Target, citrate lyase acyl carrier protein: MEIKRTASAGTMESSDIMITVKPSNNGIKIELKSDVEKQFGNQVKKIIKNTIEGMGVKNVYIRAQDRGALDYAIKARTRTALERASKGAEEIEK

Starting binder, a nanobody numbered sequentially along its chain: QVQLVESGGGLVQPGGSLRLSCAASGFTVSKAIMTWVRQAPGKGPEWIADIVGDTPWYRDDSTKGRFTISRDNAKNTLYLQMTSLKPEDTALYYCTALEIPPSPSGDNVEYRGPGTQVTVSS

Here is the predicted structure of the unmutated complex.
Amino acid sequence: MEIKRTASAGTMESSDIMITVKPSNNGIKIELKSDVEKQFGNQVKKIIKNTIEGMGVKNVYIRAQDRGALDYAIKARTRTALERASKGAEEIEK
Amino acid sequence: QVQLVESGGGLVQPGGSLRLSCAASGFTVSKAIMTWVRQAPGKGPEWIADIVGDTPWYRDDSTKGRFTISRDNAKNTLYLQMTSLKPEDTALYYCTALEIPPSPSGDNVEYRGPGTQVTVSS
């Protein structure tokens, strides 16, 4: 799966995570900002990375802004954002 | 109707500074992912920086430490402060807006301005 455009999934609301995806040619890069980063930051990053790899994505920039999302939500938002970003770019209106 | 209009480009000497503006209408900049993108002649587009929530995110290779993205919600305007400009920064600079949430089809809609030319030359 190739990442072709900027896309996002999720929200900045409590108990959610917002995943923003951009194209890369430098492998997988994940930037995390999480309300639970001290205790669960490594776990959140691991779930995101496993989802990226499980979808066969080799090059992507991901920013994750986590407000305490559960594991299933982290997986779902990451998958959705990657699927959206694998589509061609839409027309840009002035 | 969504509209993005960039300004602030021009000719500048190496080492100079410019501040680009992206004025938005038809949507609220704080409710979108706002991105600065540049495209040099004969090259593909290159994203530079965005703001997601209130936190900037920078591409870490080409403009590291020289460019700063900011947003003025009261003016519905996005900015790019450029310093220490180099000839390789010569490009068309434009902003994009990615709406959140996506349409009922489950996709994000992205808008783009016409851009402002930046030329860095002696």

Every structure and outcome here is a computed prediction, not a laboratory measurement.

## Step 1: positions 107 and 109

The edits are p.Asp107Pro and p.Val109Ile, in the binder's CDR3 loop. Asp107 grazes target Arg5, Arg84 and Lys87, while Val109 has no stable contact. The pair produces unaltered predicted binding, so the starting design remains the incumbent. Pro107 only brushes target Arg84, and Ile109 finds no partner. Binder Ser105 gains a backbone hydrogen bond to target Arg84 as binder Asn108 loses one to target Arg5, perhaps an even trade.

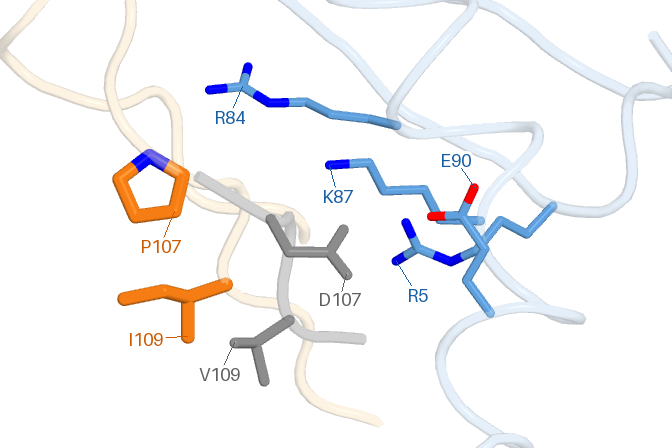
Edits p.Asp107Pro and p.Val109Ile, with old side chains gray, new ones orange, and target Arg5, Arg84, Lys87 and Glu90 blue. These views use one predicted model apiece and draw its polar contacts as dashes; the text goes by what most predictions agree on, which may be fewer bonds.

## Step 2: positions 102 and 108

In CDR3, p.Pro102Ala removes a ring resting against target Arg84, and p.Asn108Met replaces a residue hydrogen-bonded to target Arg5 and Ser8. The modelled hold is neither tighter nor looser, and the incumbent stays. Ala102 loses contact, while Met108 lies against target Ala7 and Arg84. This new packing may offset the lost bonds.

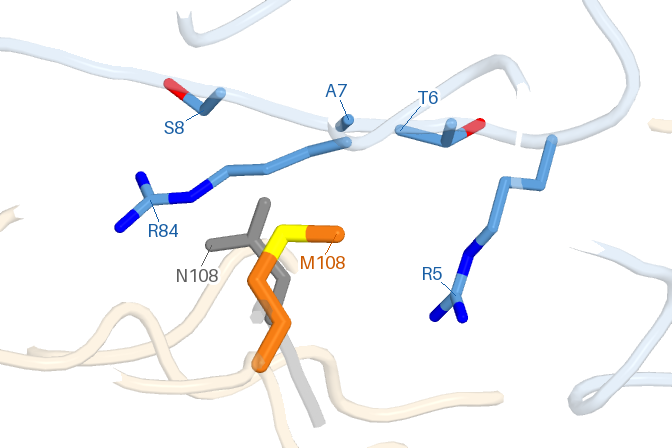
Edit p.Asn108Met with target Arg5, Ala7, Ser8 and Arg84.

## Step 3: positions 50 and 52

CDR2 receives p.Asp50Trp and p.Val52Asn. Asp50 forms a salt bridge with target Lys22; Val52 sits against target Met18 and Gln65, with a backbone hydrogen bond to the latter. The variant is predicted to engage the target far less strongly than the incumbent and is dropped. It cannot be placed reliably, so its contacts are unknown. Lost charge pairing, added bulk or lost hydrophobic packing could each contribute.

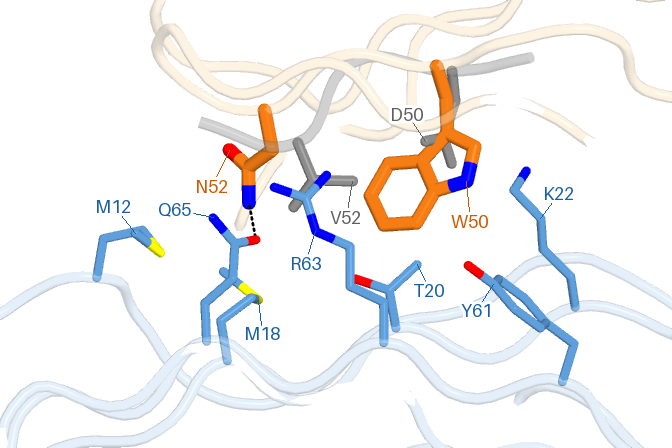
Edits p.Asp50Trp and p.Val52Asn with target Met18, Lys22, Arg63 and Gln65.

## Step 4: positions 98 and 107

Next come p.Leu98Phe and p.Asp107Glu in CDR3. Leu98 rests on target Thr6 and Ala7, and Asp107 skims the target's basic residues. Relative to the incumbent, the pair is expected to bind worse and is not kept. No dependable arrangement of the complex emerges. The aromatic ring may fit poorly where leucine sits, but neither edit is tested alone.

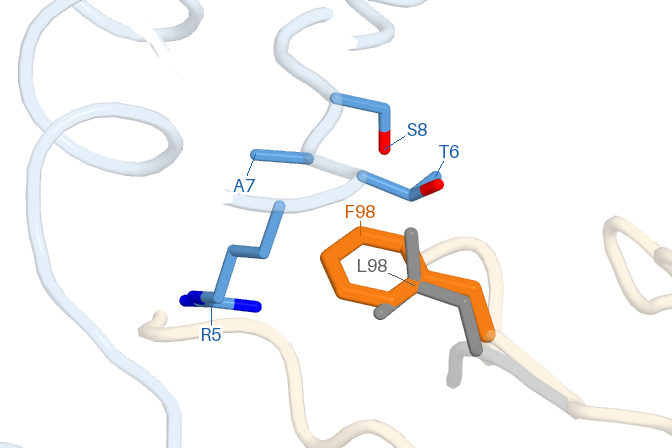
Edit p.Leu98Phe with target Arg5, Thr6, Ala7 and Ser8.

## Step 5: positions 107 and 110

Edits p.Asp107Ser and p.Glu110Val remove two CDR3 charges. Both old residues touch lightly, Glu110 at target Arg5, Thr6 and Ile92. Predicted complex formation seems unaffected, and the incumbent stands. Val110 makes a backbone-to-backbone hydrogen bond with target Ile92, and its neighbors settle against target Ile92 and Glu93. These added contacts bring no evident benefit.

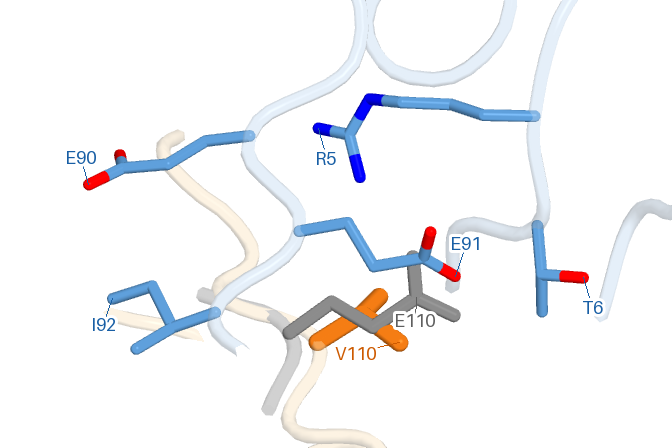
Edit p.Glu110Val with target Arg5, Thr6 and Ile92.

## Step 6: positions 55 and 106

This step pairs p.Thr55Ile in CDR2 with p.Gly106Ile in CDR3. Thr55 hydrogen-bonds to target Lys33, and the Gly106 backbone to target Arg84. The result is essentially unchanged computed binding, so neither is retained. Ile55 substitutes packing for the bond to target Lys33, possibly compensating, and Ile106 preserves the backbone bond.

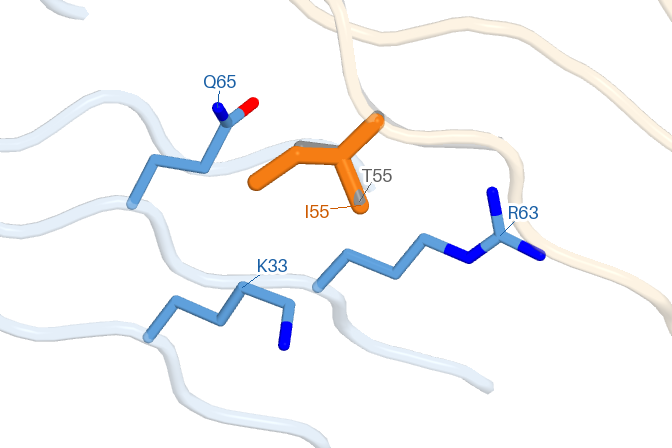
Edit p.Thr55Ile with target Lys33, Arg63 and Gln65.

## Step 7: positions 100 and 111

The CDR3 edits are p.Ile100Lys and p.Tyr111Met. Ile100 leans on target Met18, while Tyr111 has no lasting partner. The predicted grip is about the same, leaving the incumbent in place. Neither new residue holds a contact, suggesting that isoleucine's packing here is dispensable.

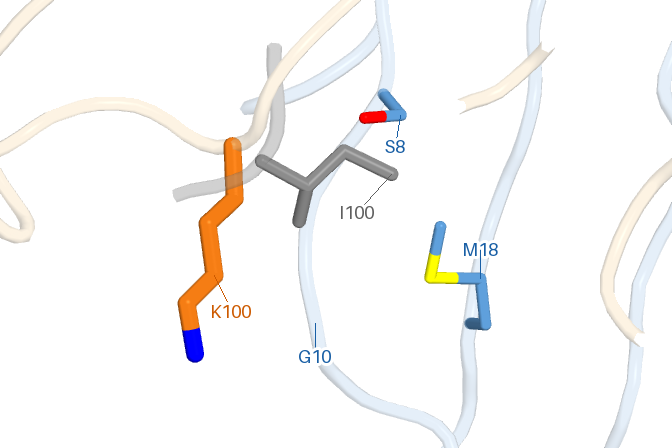
Edit p.Ile100Lys with target Ser8, Gly10 and Met18.

## Step 8: position 106

Alone, p.Gly106Leu adds a side chain where the CDR3 backbone bonds to target Arg84. The variant is modelled to engage about as strongly as the incumbent, which stays. Leu106 keeps the bond, as isoleucine does, probably because a main-chain interaction needs no particular side chain.

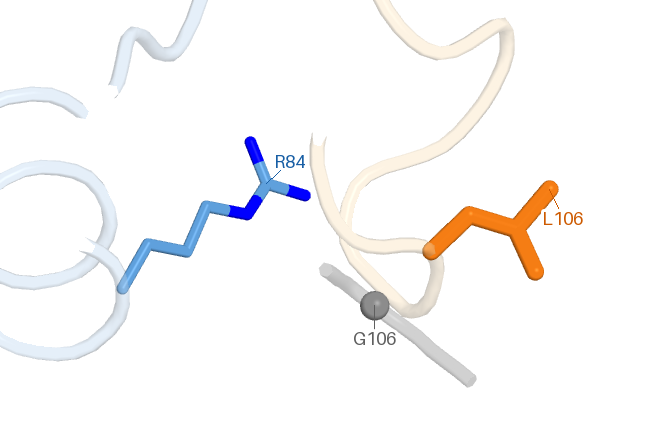
Edit p.Gly106Leu with target Arg84.

## Step 9: positions 106 and 110

Here p.Gly106Ala accompanies p.Glu110Leu. Binder Gly106 bonds to target Arg84, and binder Glu110 grazes target Arg5, Thr6 and Ile92. The pair is predicted to bind better and becomes the incumbent. Ala106 retains the backbone bond, and Leu110 has no steady contact. In CDR2, Thr55 and Trp57 gain hydrogen bonds to target Gln65, though some contacts with target Lys22 fade. Alanine might restrain the loop, or removing the charge might help the binder settle; their contributions cannot be separated.

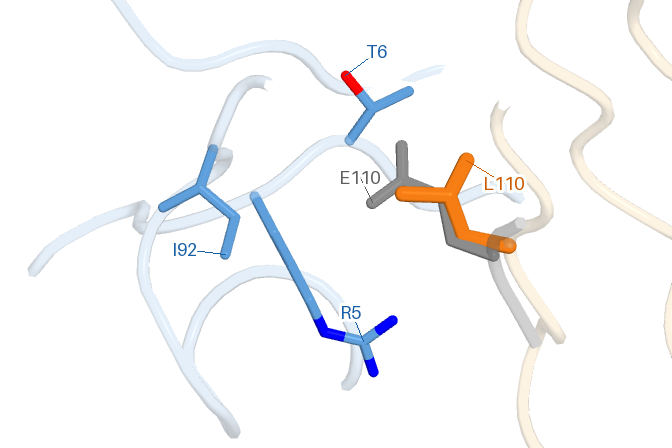
Edit p.Glu110Leu with target Arg5, Thr6 and Ile92.

## Step 10: position 100

The edit p.Ile100Val shortens the CDR3 side chain lying against target Met18. It seems to favor complex formation in the prediction and is carried forward. Val100 now nestles against target Ser8 and Ala9. The smaller branched group may fit this strand more closely, outweighing hydrogen bonds lost elsewhere to target Ser8 and Arg84.

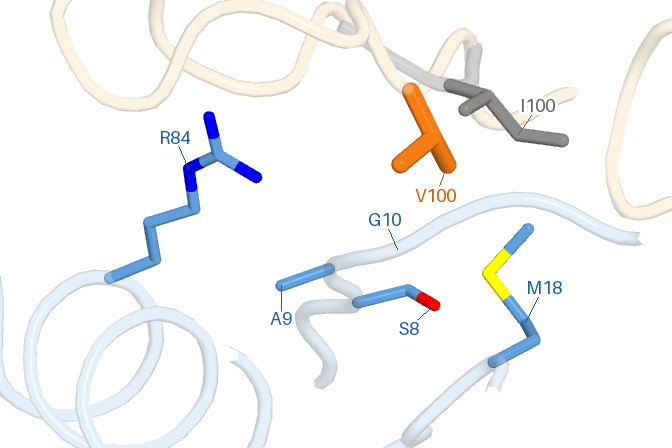
Edit p.Ile100Val with target Ser8, Ala9 and Met18.

## Step 11: positions 50 and 108

The binder receives p.Asp50Asn and p.Asn108Gln. Asp50 now forms salt bridges with target Lys22 and Arg63, and Asn108 bonds to the backbone of target Ser8. The edits produce much weaker predicted binding and are discarded. Asn50 manages only a hydrogen bond to target Arg63. Gln108 adds contacts, but binder Val100 leaves target Ser8 and Ala9. Losing the negative charge between two basic residues is a likely cause, consistent with step 3, though not isolated.

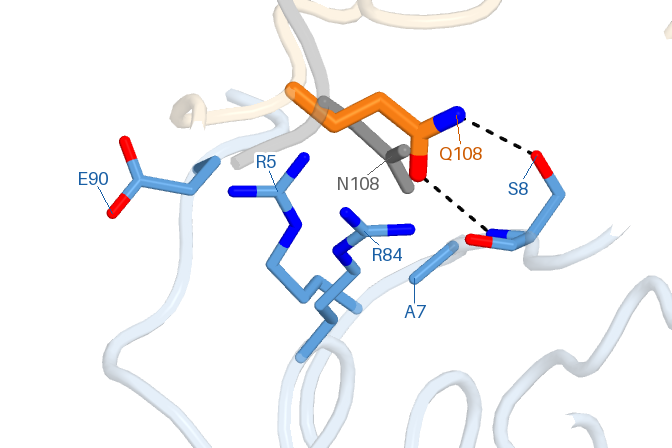
Edit p.Asn108Gln with target Arg5, Ala7, Ser8 and Arg84.

## Step 12: position 109

Now p.Val109Ile appears alone, at a CDR3 site without stable target contact. The computed hold is no tighter or looser, and valine stays. Ile109 is also unengaged, which probably explains the indifference.

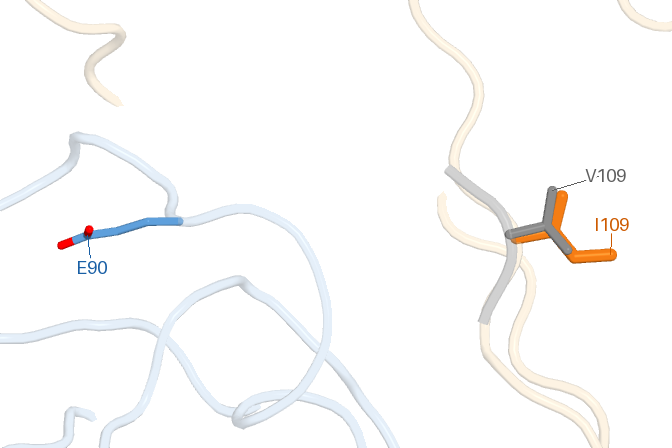
Edit p.Val109Ile with target Glu90.

## Step 13: position 54

In CDR2, p.Asp54Asn neutralizes a residue with no persistent target partner. The variant is expected to engage less strongly than the incumbent and is set aside. Asn54 has no partner either, so the contacts do not explain the loss.

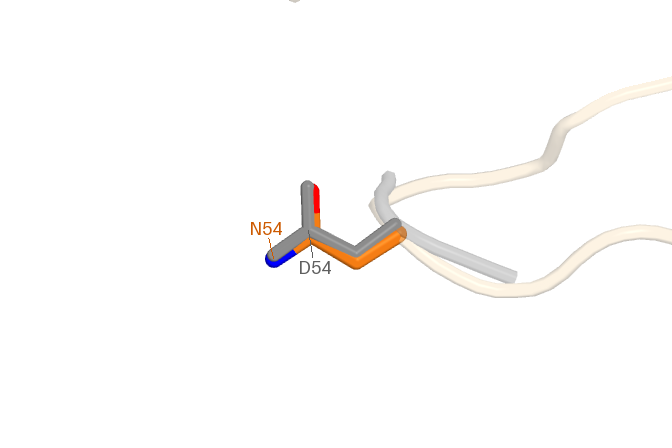
Edit p.Asp54Asn, with no target residue near enough to draw.

## Step 14: positions 107 and 109

Edits p.Asp107Glu and p.Val109Tyr enlarge two CDR3 residues. Asp107 brushes target Arg84, and Val109 is unengaged. The pair is predicted to bind far worse than the incumbent and is rejected. Glu107 holds no contact, Tyr109 skims target Arg5, and binder Val100 loses its packing against target Ser8 and Ala9. The added bulk may rearrange the loop, a cost that new contacts with target Arg5 and Arg84 apparently fail to repay.

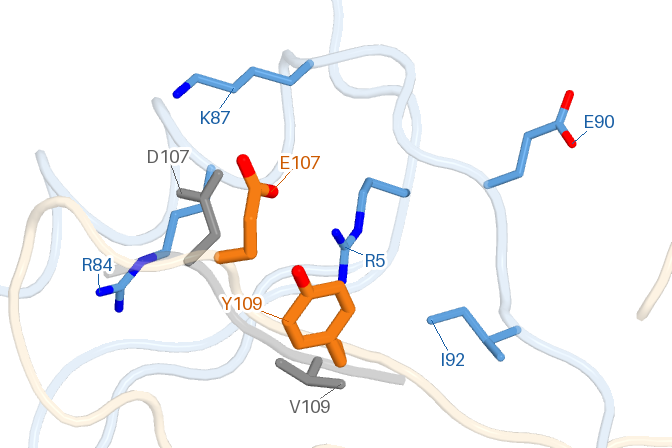
Edits p.Asp107Glu and p.Val109Tyr with target Arg5, Arg84, Lys87, Glu90 and Ile92.

## Step 15: position 111

The edit p.Tyr111Ile replaces a CDR3 aromatic that has no regular target contact. Modelled complex formation seems unaffected, so the incumbent continues. Ile111 is equally uninvolved, suggesting that the ring contributes little.

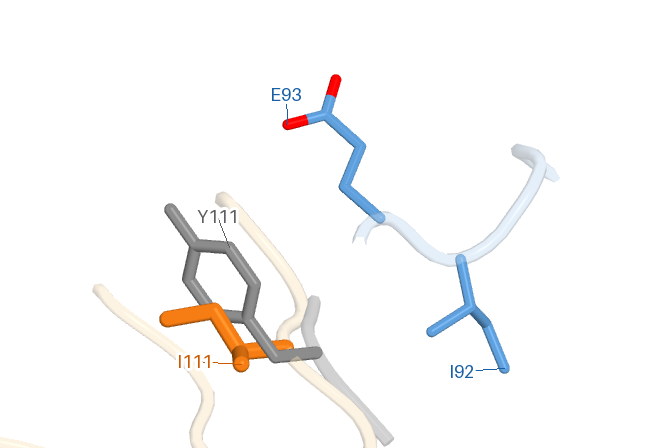
Edit p.Tyr111Ile with target Ile92 and Glu93.

## Step 16: positions 29 and 103

This step combines p.Val29Phe in CDR1 with p.Ser103Asp in CDR3. Val29 has no stable contact, while the Ser103 backbone bonds to target Arg84. Together they produce tighter predicted binding, and both enter the incumbent. Phe29 remains unengaged, Asp103 keeps the backbone bond, and binder Val100 additionally reaches target Met18. A negative charge near the arginine may help, although no salt bridge appears, or phenylalanine may act indirectly.

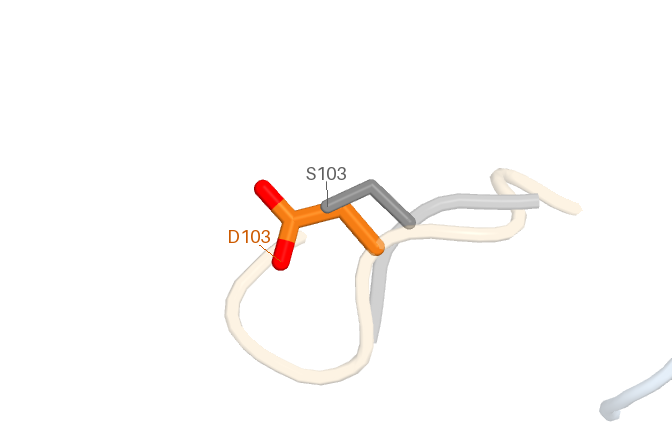
Edit p.Ser103Asp, with no target residue within drawing range.

## Step 17: position 57

The edit is p.Trp57Gln in CDR2. Trp57 spans two target strands, Glu31 to Lys33 and Arg63 to Gln65, and hydrogen-bonds to target Arg63 and Gln65. The predicted hold is far looser, so tryptophan stays. Gln57 reaches only target Tyr61 and Arg63, the binder shifts, and its Ile33 and Trp47 lose packing. The broad indole ring probably anchors the binder in a way that a flexible amide cannot.

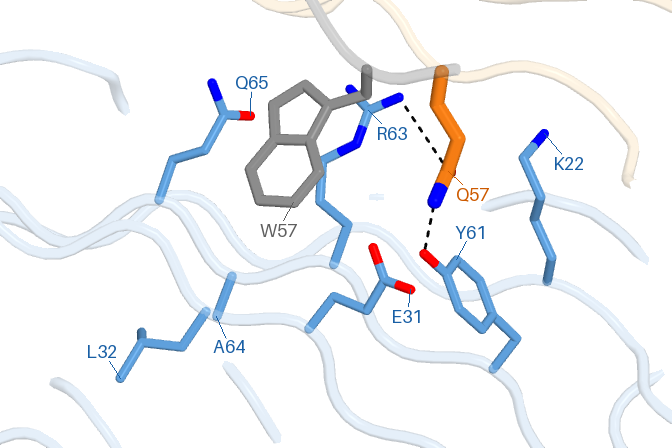
Edit p.Trp57Gln with target Glu31, Leu32, Tyr61, Arg63 and Gln65.

## Step 18: positions 58 and 107

The edits are p.Tyr58Asp in CDR2 and p.Asp107Ser in CDR3. The Tyr58 backbone bonds to target Arg63, and Asp107 now forms a salt bridge with target Arg5. The variant is computed to engage far less strongly than the incumbent and is dropped. Both interactions disappear: Asp58 merely grazes target Arg63, and Ser107 target Gly88. Serine's tolerance in step 5 points toward position 58, but that earlier incumbent has no salt bridge at 107 to lose, so either edit may matter.

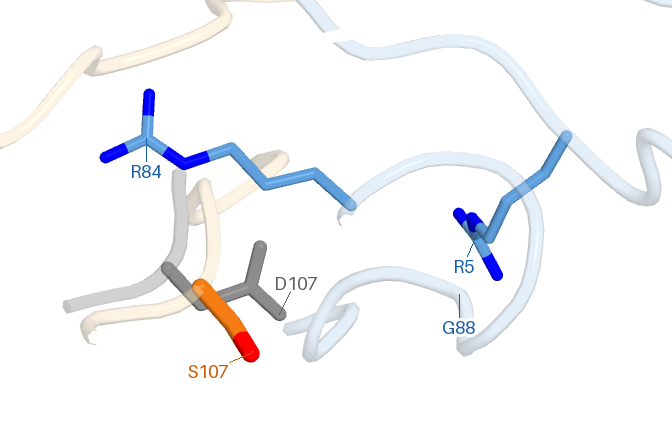
Edit p.Asp107Ser with target Arg5, Arg84 and Gly88.

## The resulting design

The best design carries p.Val29Phe, p.Ile100Val, p.Ser103Asp, p.Gly106Ala and p.Glu110Leu. It is predicted to bind far better than the start, with moderate confidence in the modelled interface.

Final sequence: QVQLVESGGGLVQPGGSLRLSCAASGFTFSKAIMTWVRQAPGKGPEWIADIVGDTPWYRDDSTKGRFTISRDNAKNTLYLQMTSLKPEDTALYYCTALEVPPDPSADNVLYRGPGTQVTVSS

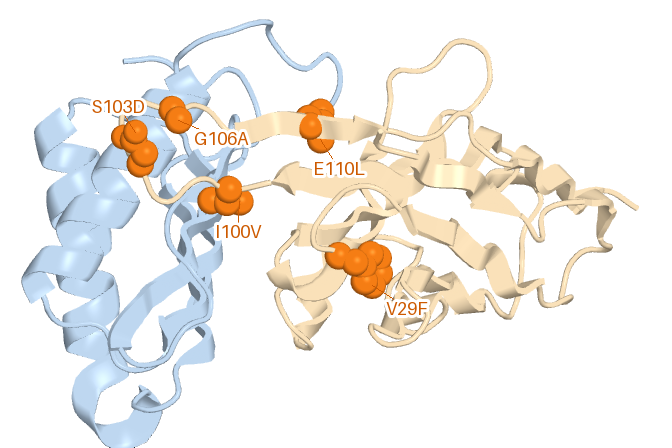
The final complex, with the target pale blue, the binder pale orange and side chains that differ from the start as orange spheres.

## What this target wants

The predictions favor a binder anchored on the target's strands through CDR2. That means a broad aromatic at Trp57 and probably a negative charge at Asp50, facing target Lys22 and Arg63. Binder Ile33, Trp47 and Val52 supply surrounding hydrophobic packing.

In CDR3, they favor compact Val100 against target Ser8, Ala9 and Met18, and a loop whose backbone at 101, 103 and 106 bonds to target Arg84. Binder Asp107 pairs with target Arg5 in the final model. Phe29 with Asp103, and Ala106 with Leu110, are supported only as pairs of binder edits.

The predictions argue against replacing binder Trp57 with a smaller polar residue or neutralizing binder Asp54. Combinations that remove the binder's Asp50 charge, lengthen its Asp107 to glutamate or put aspartate at 58 also fare poorly. Extra contacts around target Ile92 offer no clear predicted gain.